# Minibinder variants against 50S ribosomal protein L29

Target, 50S ribosomal protein L29: MSTFTPDQLAEAHRALASLLGKCEKVLAGGKLKPAQHTLMRRRTEALRVALALIAAEGKGARAAHTVEEPGC

Starting binder: NDDDGETPEVREEAEKIMRIMISLIAIYRSIKADGGDYKDELRAIKKFLKKILNLIENAKLSKRFYKKYKDTLDAVKEILKEPQ

Here is the predicted structure of the unmutated complex.
């Protein structure tokens, strides 16, 4: 059962990576007050989690079709 | 008592997909509230959320699954109703 196409995953990944890059630039600028810095750091953490989940979804589907067996 | 509908393997995959949906909802709302220059990124996230919603709703999962995630699925539907 296929859940997503590679194009769907790539489109989502690109959008989230673009957001992450923008957020990281704001953090690197060092101009945020403590509350804003905490919010931005949590936002980048959430973006990294979402990117990892999307990457695992693509690899999981591909790995399931590989003839190469994981060892016991 | 959760055997109505899907196999454990299908449920596990659906659970992974729901974690993606939950993460994207939180990101969308946080970024939307800021009002910064993220219009294209938010549009792409919204488009992917629509695809996830269609996938989950068409998967014919158990009543228990849909009850567990009802608030999450409703949140996506509200996001999709918002004007661009």
């Amino acid at each position: 059962m296929s859940t997503f196409t590679p194009d769907q995953l790539a489109e989502a990944h690109r959008a989230l990576a673009s957001l992450l890059g923008k957020c990281e630039k704001v953090l690197a600028g060092g101009k945020l007050k403590p509350a804003q810095h905490t919010l931005m750091r949590r936002r980048t953490e959430a973006l990294r989690v979402a990117l990892a989940l999307i990457a695992a979804e693509g690899k999981g589907a591909r790995a399931a079709h590989t003839v190469e067996e994981p060892g016991c | 008592n959760d055997d109505d509908g899907e196999t454990p393997e299908v449920r596990e995959e659906a659970e992974k997909i729901m974690r993606i949906m939950i993460s994207l909802i939180a990101i969308y709302r946080s970024i939307k509230a800021d009002g910064g220059d993220y219009k294209d990124e938010l549009r792409a996230i919204k488009k992917f959320l629509k695809k996830i919603l269609n996938l989950i709703e068409n998967a014919k999962l158990s009543k228990r699954f849909y009850k567990k995630y009802k608030d999450t699925l409703d949140a996506v539907k509200e996001i999709l109703k918002e004007p661009q």

All structures and binding effects described here were computed, not measured.

## Both helices and the target's Gln8 and Ile54

There was reason to expect that K51D made binding much stronger. Binder Lys51, on the second helix, had lain against target Gln8 and formed a salt bridge with target Glu11. Aspartate gave up the bridge and hydrogen-bonded to Gln8, while binder Ala14 and Leu55 gained contact with target Met1. Lysine may have suited this spot poorly despite its charge pairing. The mutant became the incumbent.

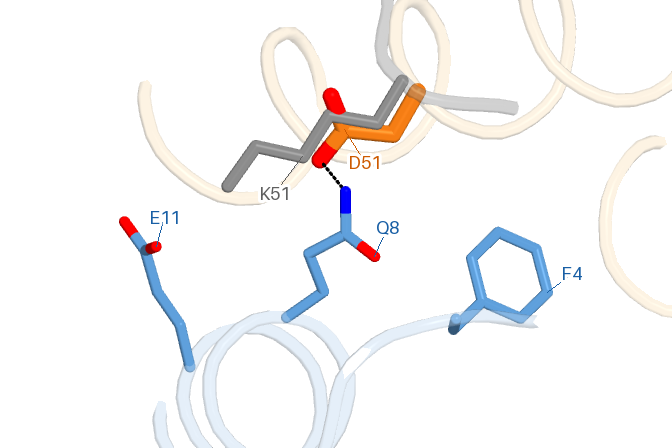
K51D with target Phe4, Gln8 and Glu11, showing the old side chain in gray, the new one in orange and target residues in blue. Only one of the repeated predictions is pictured each time, with dashes for its possible hydrogen bonds; a bond that most other predictions lack is treated as absent in the text.

With F48Q, predicted binding went down sharply. Binder Phe48, on the second helix, had nestled among target Phe4, Gln8, Leu9, Ala12 and Ile54, whereas the mutant could not be placed reliably on the target. A polar amide was probably a poor substitute for an aromatic ring in this largely nonpolar site.

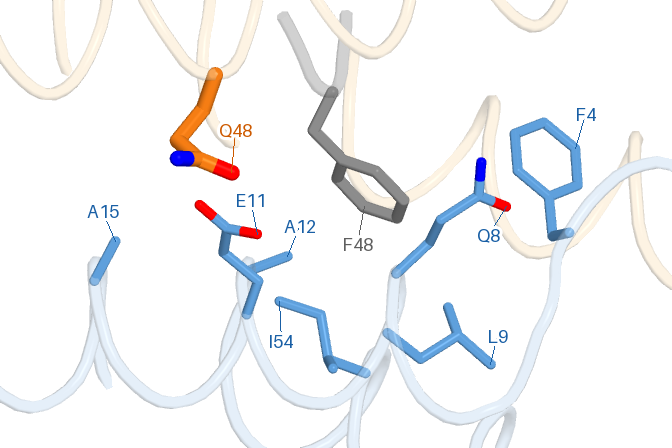
F48Q with target Phe4, Gln8, Leu9, Ala12 and Ile54.

The entry for I20T was a large predicted regression from the incumbent. Binder Ile20, on the first helix, had rested on target Leu53; threonine only grazed Leu53, Ile54 and Glu57. Binder Asp51 also lost its hydrogen bond to target Gln8. The shorter, more polar side chain likely covered the hydrophobic surface less well.

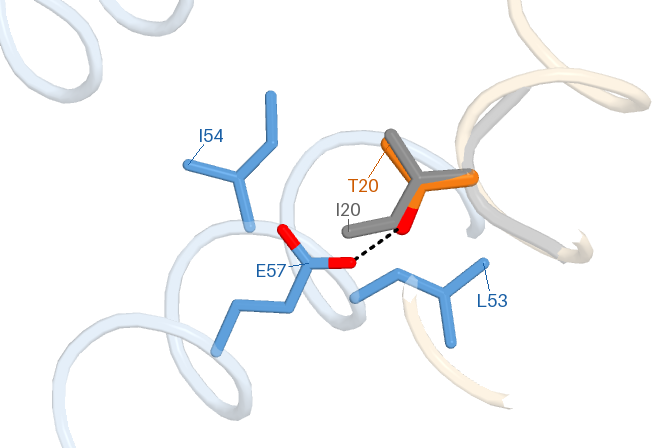
I20T with target Leu53, Ile54 and Glu57.

## The first helix against target Ala46

S23V was annotated as making the binder bind better in the prediction. Binder Ser23 had only skimmed target Val49, Ala50 and Leu53, while valine settled against Ala46 and Ala50. Its methyl groups plausibly filled space left by these small alanines. Elsewhere, binder Glu41 gained packing against target Lys22, and binder Ile27 lost target Leu16. The replacement joined K51D in the incumbent.

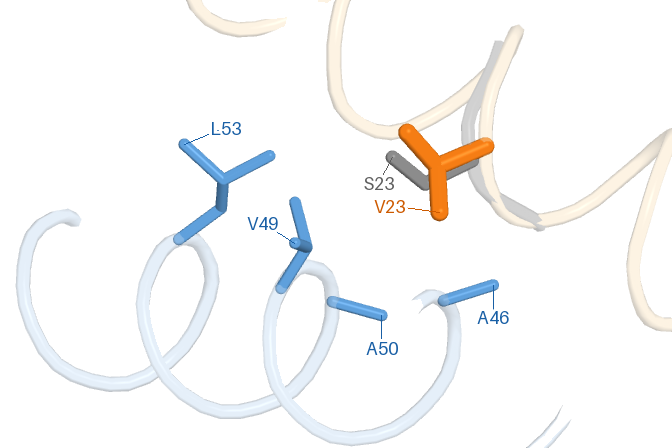
S23V with target Ala46, Val49, Ala50 and Leu53.

If I27M was made, the binder was expected to bind far worse. Methionine kept the contacts of binder Ile27 with target Ala46 and Leu47 and also reached Arg43, but binder Phe48 lost target Gln8 and binder Leu55 lost target Met1. The longer side chain may have shifted how the binder sat.

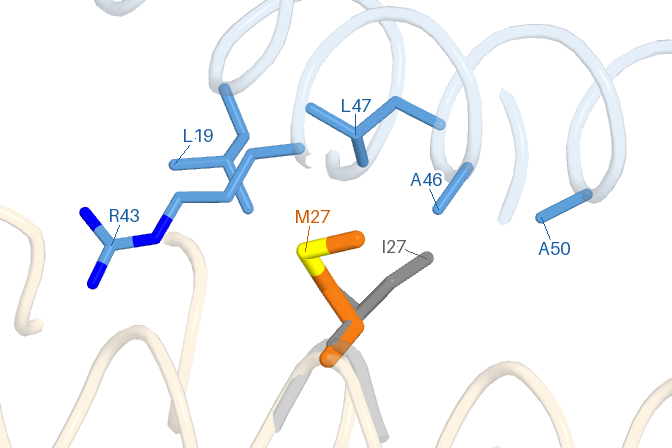
I27M with target Arg43, Ala46 and Leu47.

## The second helix from target Gln8 to Leu19

Following I45F, the modelled complex showed severely impaired binding. Both isoleucine and phenylalanine at binder position 45 leaned on target Leu16, but in the mutant binder Phe48 no longer met target Gln8. The ring gained no new partner and was perhaps too bulky here.

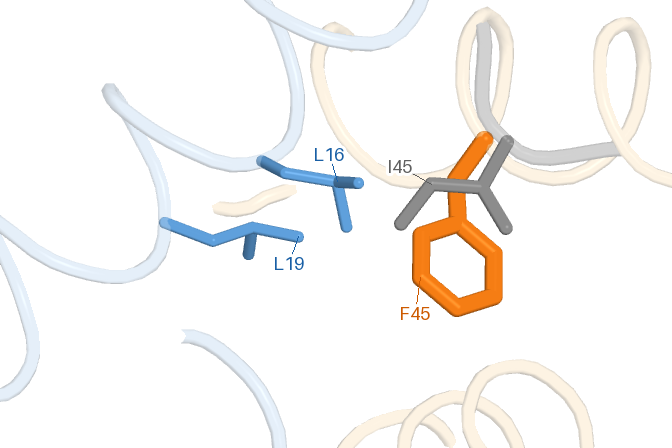
I45F with target Leu16 and Leu19.

There was reason to expect weaker binding from A44Q. Binder Ala44 had made only glancing contact with target Glu11 and Ala15. Glutamine pressed against Ala15, but packing was lost between binder Glu41 and target Ser18, and between binder Phe48 and target Gln8. The local gain seemed to come at the neighbours' expense.

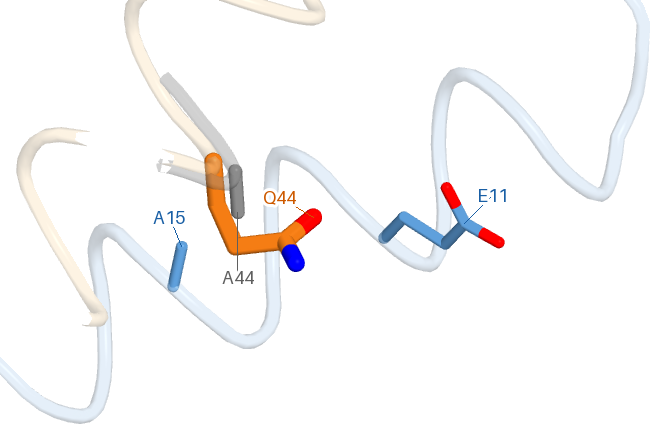
A44Q with target Glu11 and Ala15.

With D51N, computed binding stayed roughly put. Asparagine still lay against target Gln8 but lacked the hydrogen bond of binder Asp51, and binder Glu41 lost packing against target Lys22. This suggested that neither that bond nor the negative charge was essential. The incumbent kept aspartate.

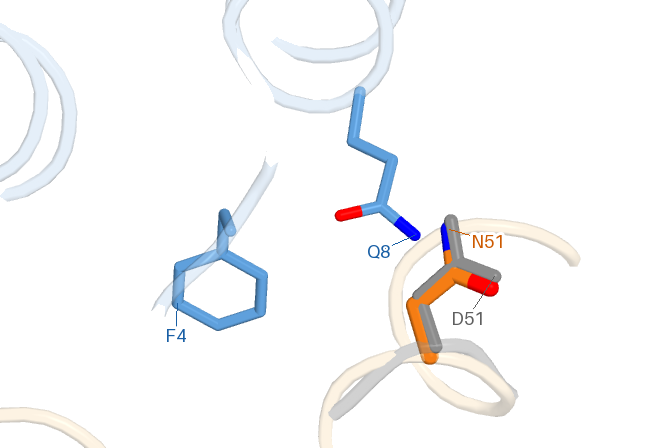
D51N with target Phe4 and Gln8.

## The hydrophobic face and its borders

I20R was entered as a large regression in predicted binding. In the incumbent, binder Ile20 touched target Leu53 and Ile54. Arginine kept Leu53 and formed a salt bridge with target Glu57, but left Ile54, and binder Phe48 lost target Gln8. As with threonine, giving up a nonpolar side chain appeared costly, even with a new charge pair.

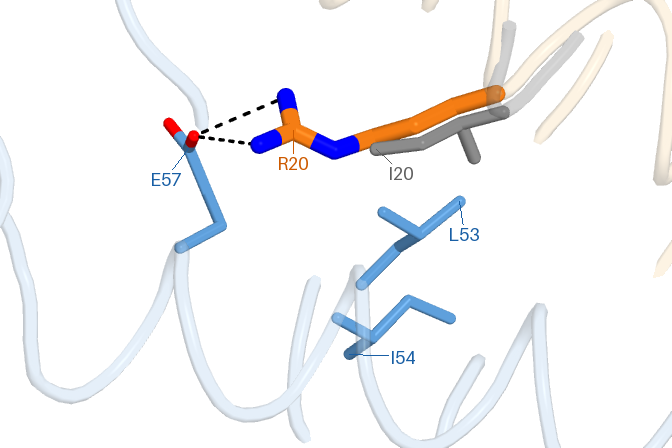
I20R with target Leu53, Ile54 and Glu57.

The annotation for I27F with A44G was that the pair made predicted binding far worse. Binder Ile27 had sat on target Ala46 and Leu47, and binder Ala44 had brushed target Glu11 and Ala15; the mutant gave no dependable bound arrangement. The ring might have crowded the interface, or glycine might have destabilized the second helix, but the effects could not be separated.

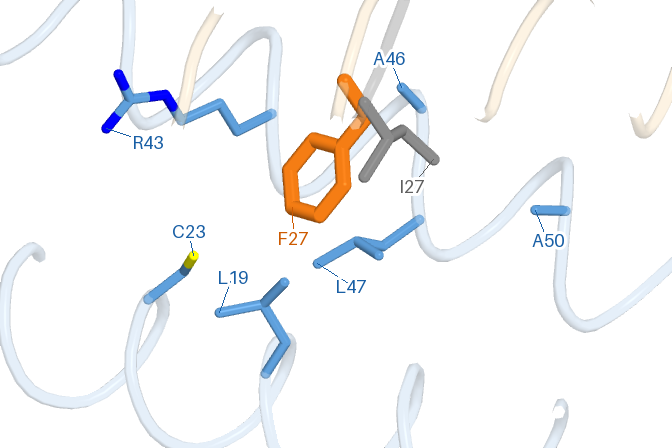
I27F with target Leu19, Arg43, Ala46 and Leu47.

If D51L was made, the binder was predicted to bind about equally well. Leucine touched target Gln8 without the hydrogen bond of binder Asp51, and binder Phe48 lost its own Gln8 contact. Since aspartate, asparagine and leucine fared alike, the earlier gain probably came from removing lysine. Aspartate stayed in the incumbent.

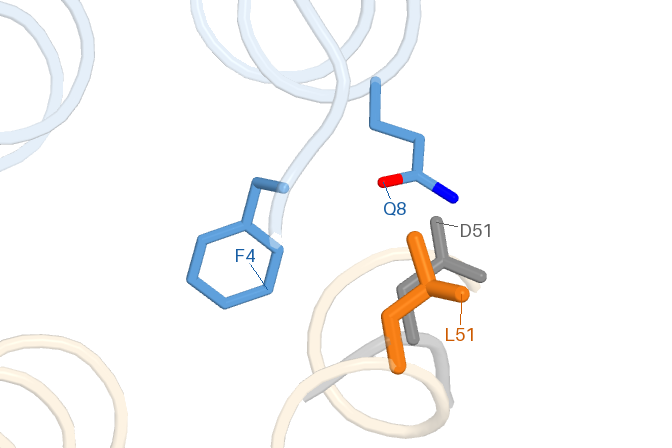
D51L with target Phe4 and Gln8.

## The target's N-terminus and charged side chains

Following D34S and L55K together, the complex showed impaired predicted binding. Binder Asp34, on the first helix, had formed a salt bridge with target Arg43, which serine scarcely reached. On the second helix, binder Leu55 had covered target Met1 through Phe4; lysine kept Thr3 and Phe4 and hydrogen-bonded to the Thr3 backbone. Either the lost bridge or the reduced nonpolar cover could have been responsible.

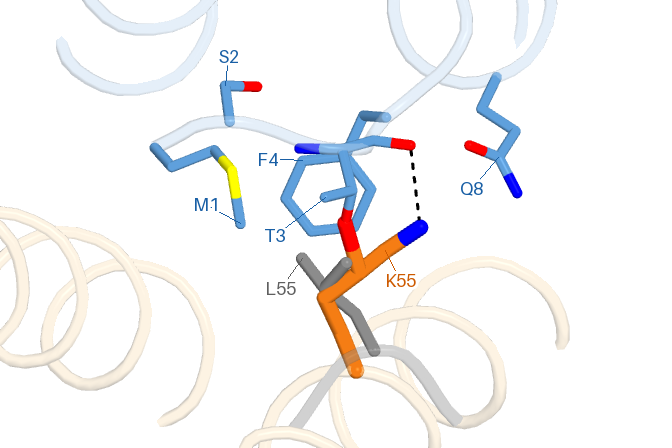
L55K with target Met1, Ser2, Thr3 and Phe4.

There was reason to expect that E13R with I52A made binding stronger. Binder Glu13, on the first helix, had sat near the like charge of target Glu57; arginine formed a salt bridge with it and touched target Met1, which binder Leu55 released. On the second helix, binder Ala52 met target Phe4 as isoleucine had. Turning repulsion into attraction was a plausible cause, though neither replacement was tested alone. Both entered the incumbent.

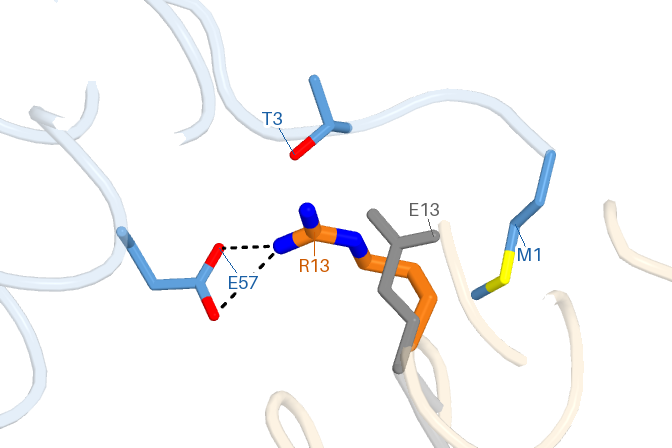
E13R with target Met1, Thr3 and Glu57.

## Side chains along both helices

With I27L and A52V, predicted binding went down. Binder Leu27 retained target Ala46 and Leu47, and binder Val52 retained target Phe4. Binder Ile20 lost target Ile54, while binder Glu41 and Leu55 regained packing against target Lys22 and Met1, respectively. These mixed changes did not clearly explain the decline.

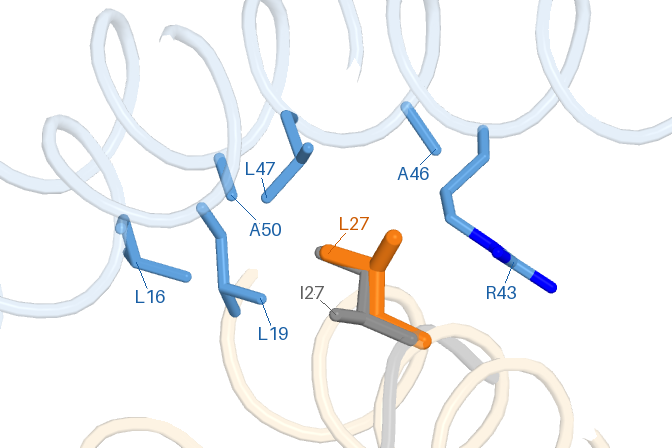
I27L with target Leu16, Ala46 and Leu47.

The entry for E9S with A44R was essentially no predicted change from the incumbent, which was retained. Binder position 9, on the first helix, had no lasting target contact in either form. Unlike the alanine, binder Arg44 lay firmly against target Ala15 and formed a salt bridge with Glu11. However, it approached the positive target Arg14, and binder Lys47 lost its own bridge to Glu11, so gains and losses may have cancelled.

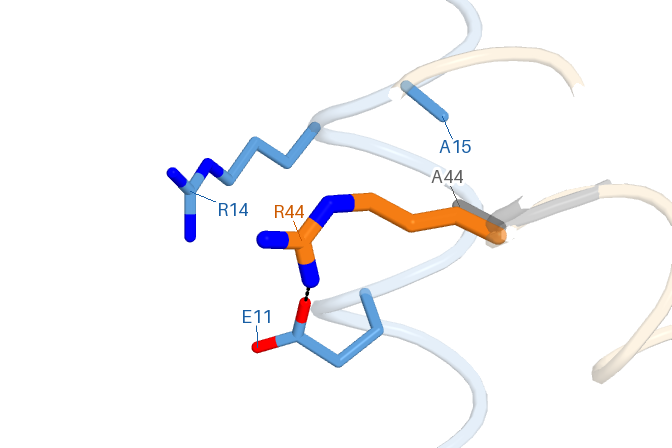
A44R with target Glu11, Arg14 and Ala15.

If I45Y and F48T were made, the binder was expected to bind far worse. Binder Tyr45 stayed on target Leu16, but binder Thr48 kept only target Ala12, losing Phe4, Gln8, Leu9 and Ile54. The backbone hydrogen bond from binder Asp37 to target Lys22 also disappeared. Either replacement could have contributed, since a ring at 45 and a polar residue at 48 had each fared badly alone.

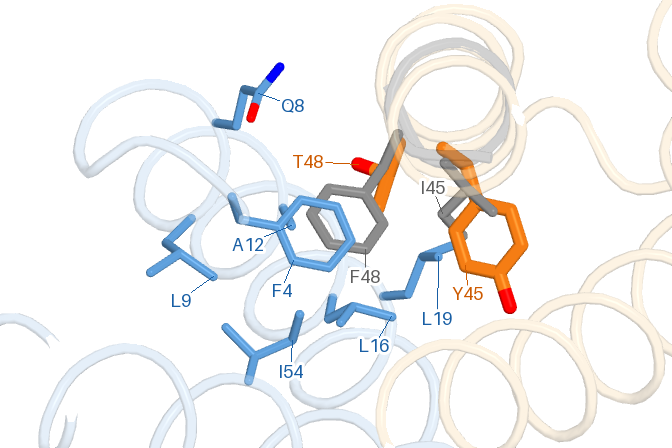
F48T and I45Y with target Phe4, Leu9, Ala12, Leu16 and Ile54.

## The whole interface

The best design carried E13R, S23V, K51D and I52A, and was predicted to bind far better than the start, with a confidently modelled interface.

Final binder: NDDDGETPEVRERAEKIMRIMIVLIAIYRSIKADGGDYKDELRAIKKFLKDALNLIENAKLSKRFYKKYKDTLDAVKEILKEPQ

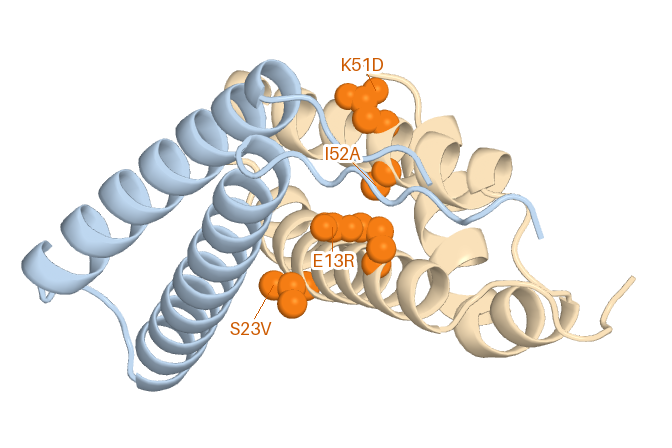
The final complex, with the target in pale blue, the binder in pale orange and side chains that differ from the start as orange spheres.

The predictions favored a closely fitted hydrophobic face. On the binder's second helix, this meant aromatic Phe48 among target Phe4, Leu9, Ala12 and Ile54, and aliphatic Ile45 against target Leu16. On the first helix, it meant branched nonpolar residues: Ile20 on target Leu53 and Ile54, Val23 over target Ala46 and Ala50, and Ile27 on target Ala46 and Leu47.

Around that face, they favored complementary charges, with binder Arg13 opposite target Glu57 and binder Asp34 opposite target Arg43, along with binder Ala52 and Leu55 near target Phe4. These preferences rested on paired replacements and were less certain. Binder position 51 accepted acidic, neutral polar or nonpolar side chains.

The choices to avoid in the binder, according to the predictions, were lysine at 51, polar residues at 20 or 48, a ring at 45, methionine and possibly phenylalanine or leucine at 27, and glutamine at 44. An added contact or salt bridge did not by itself improve computed binding, particularly when existing packing was lost.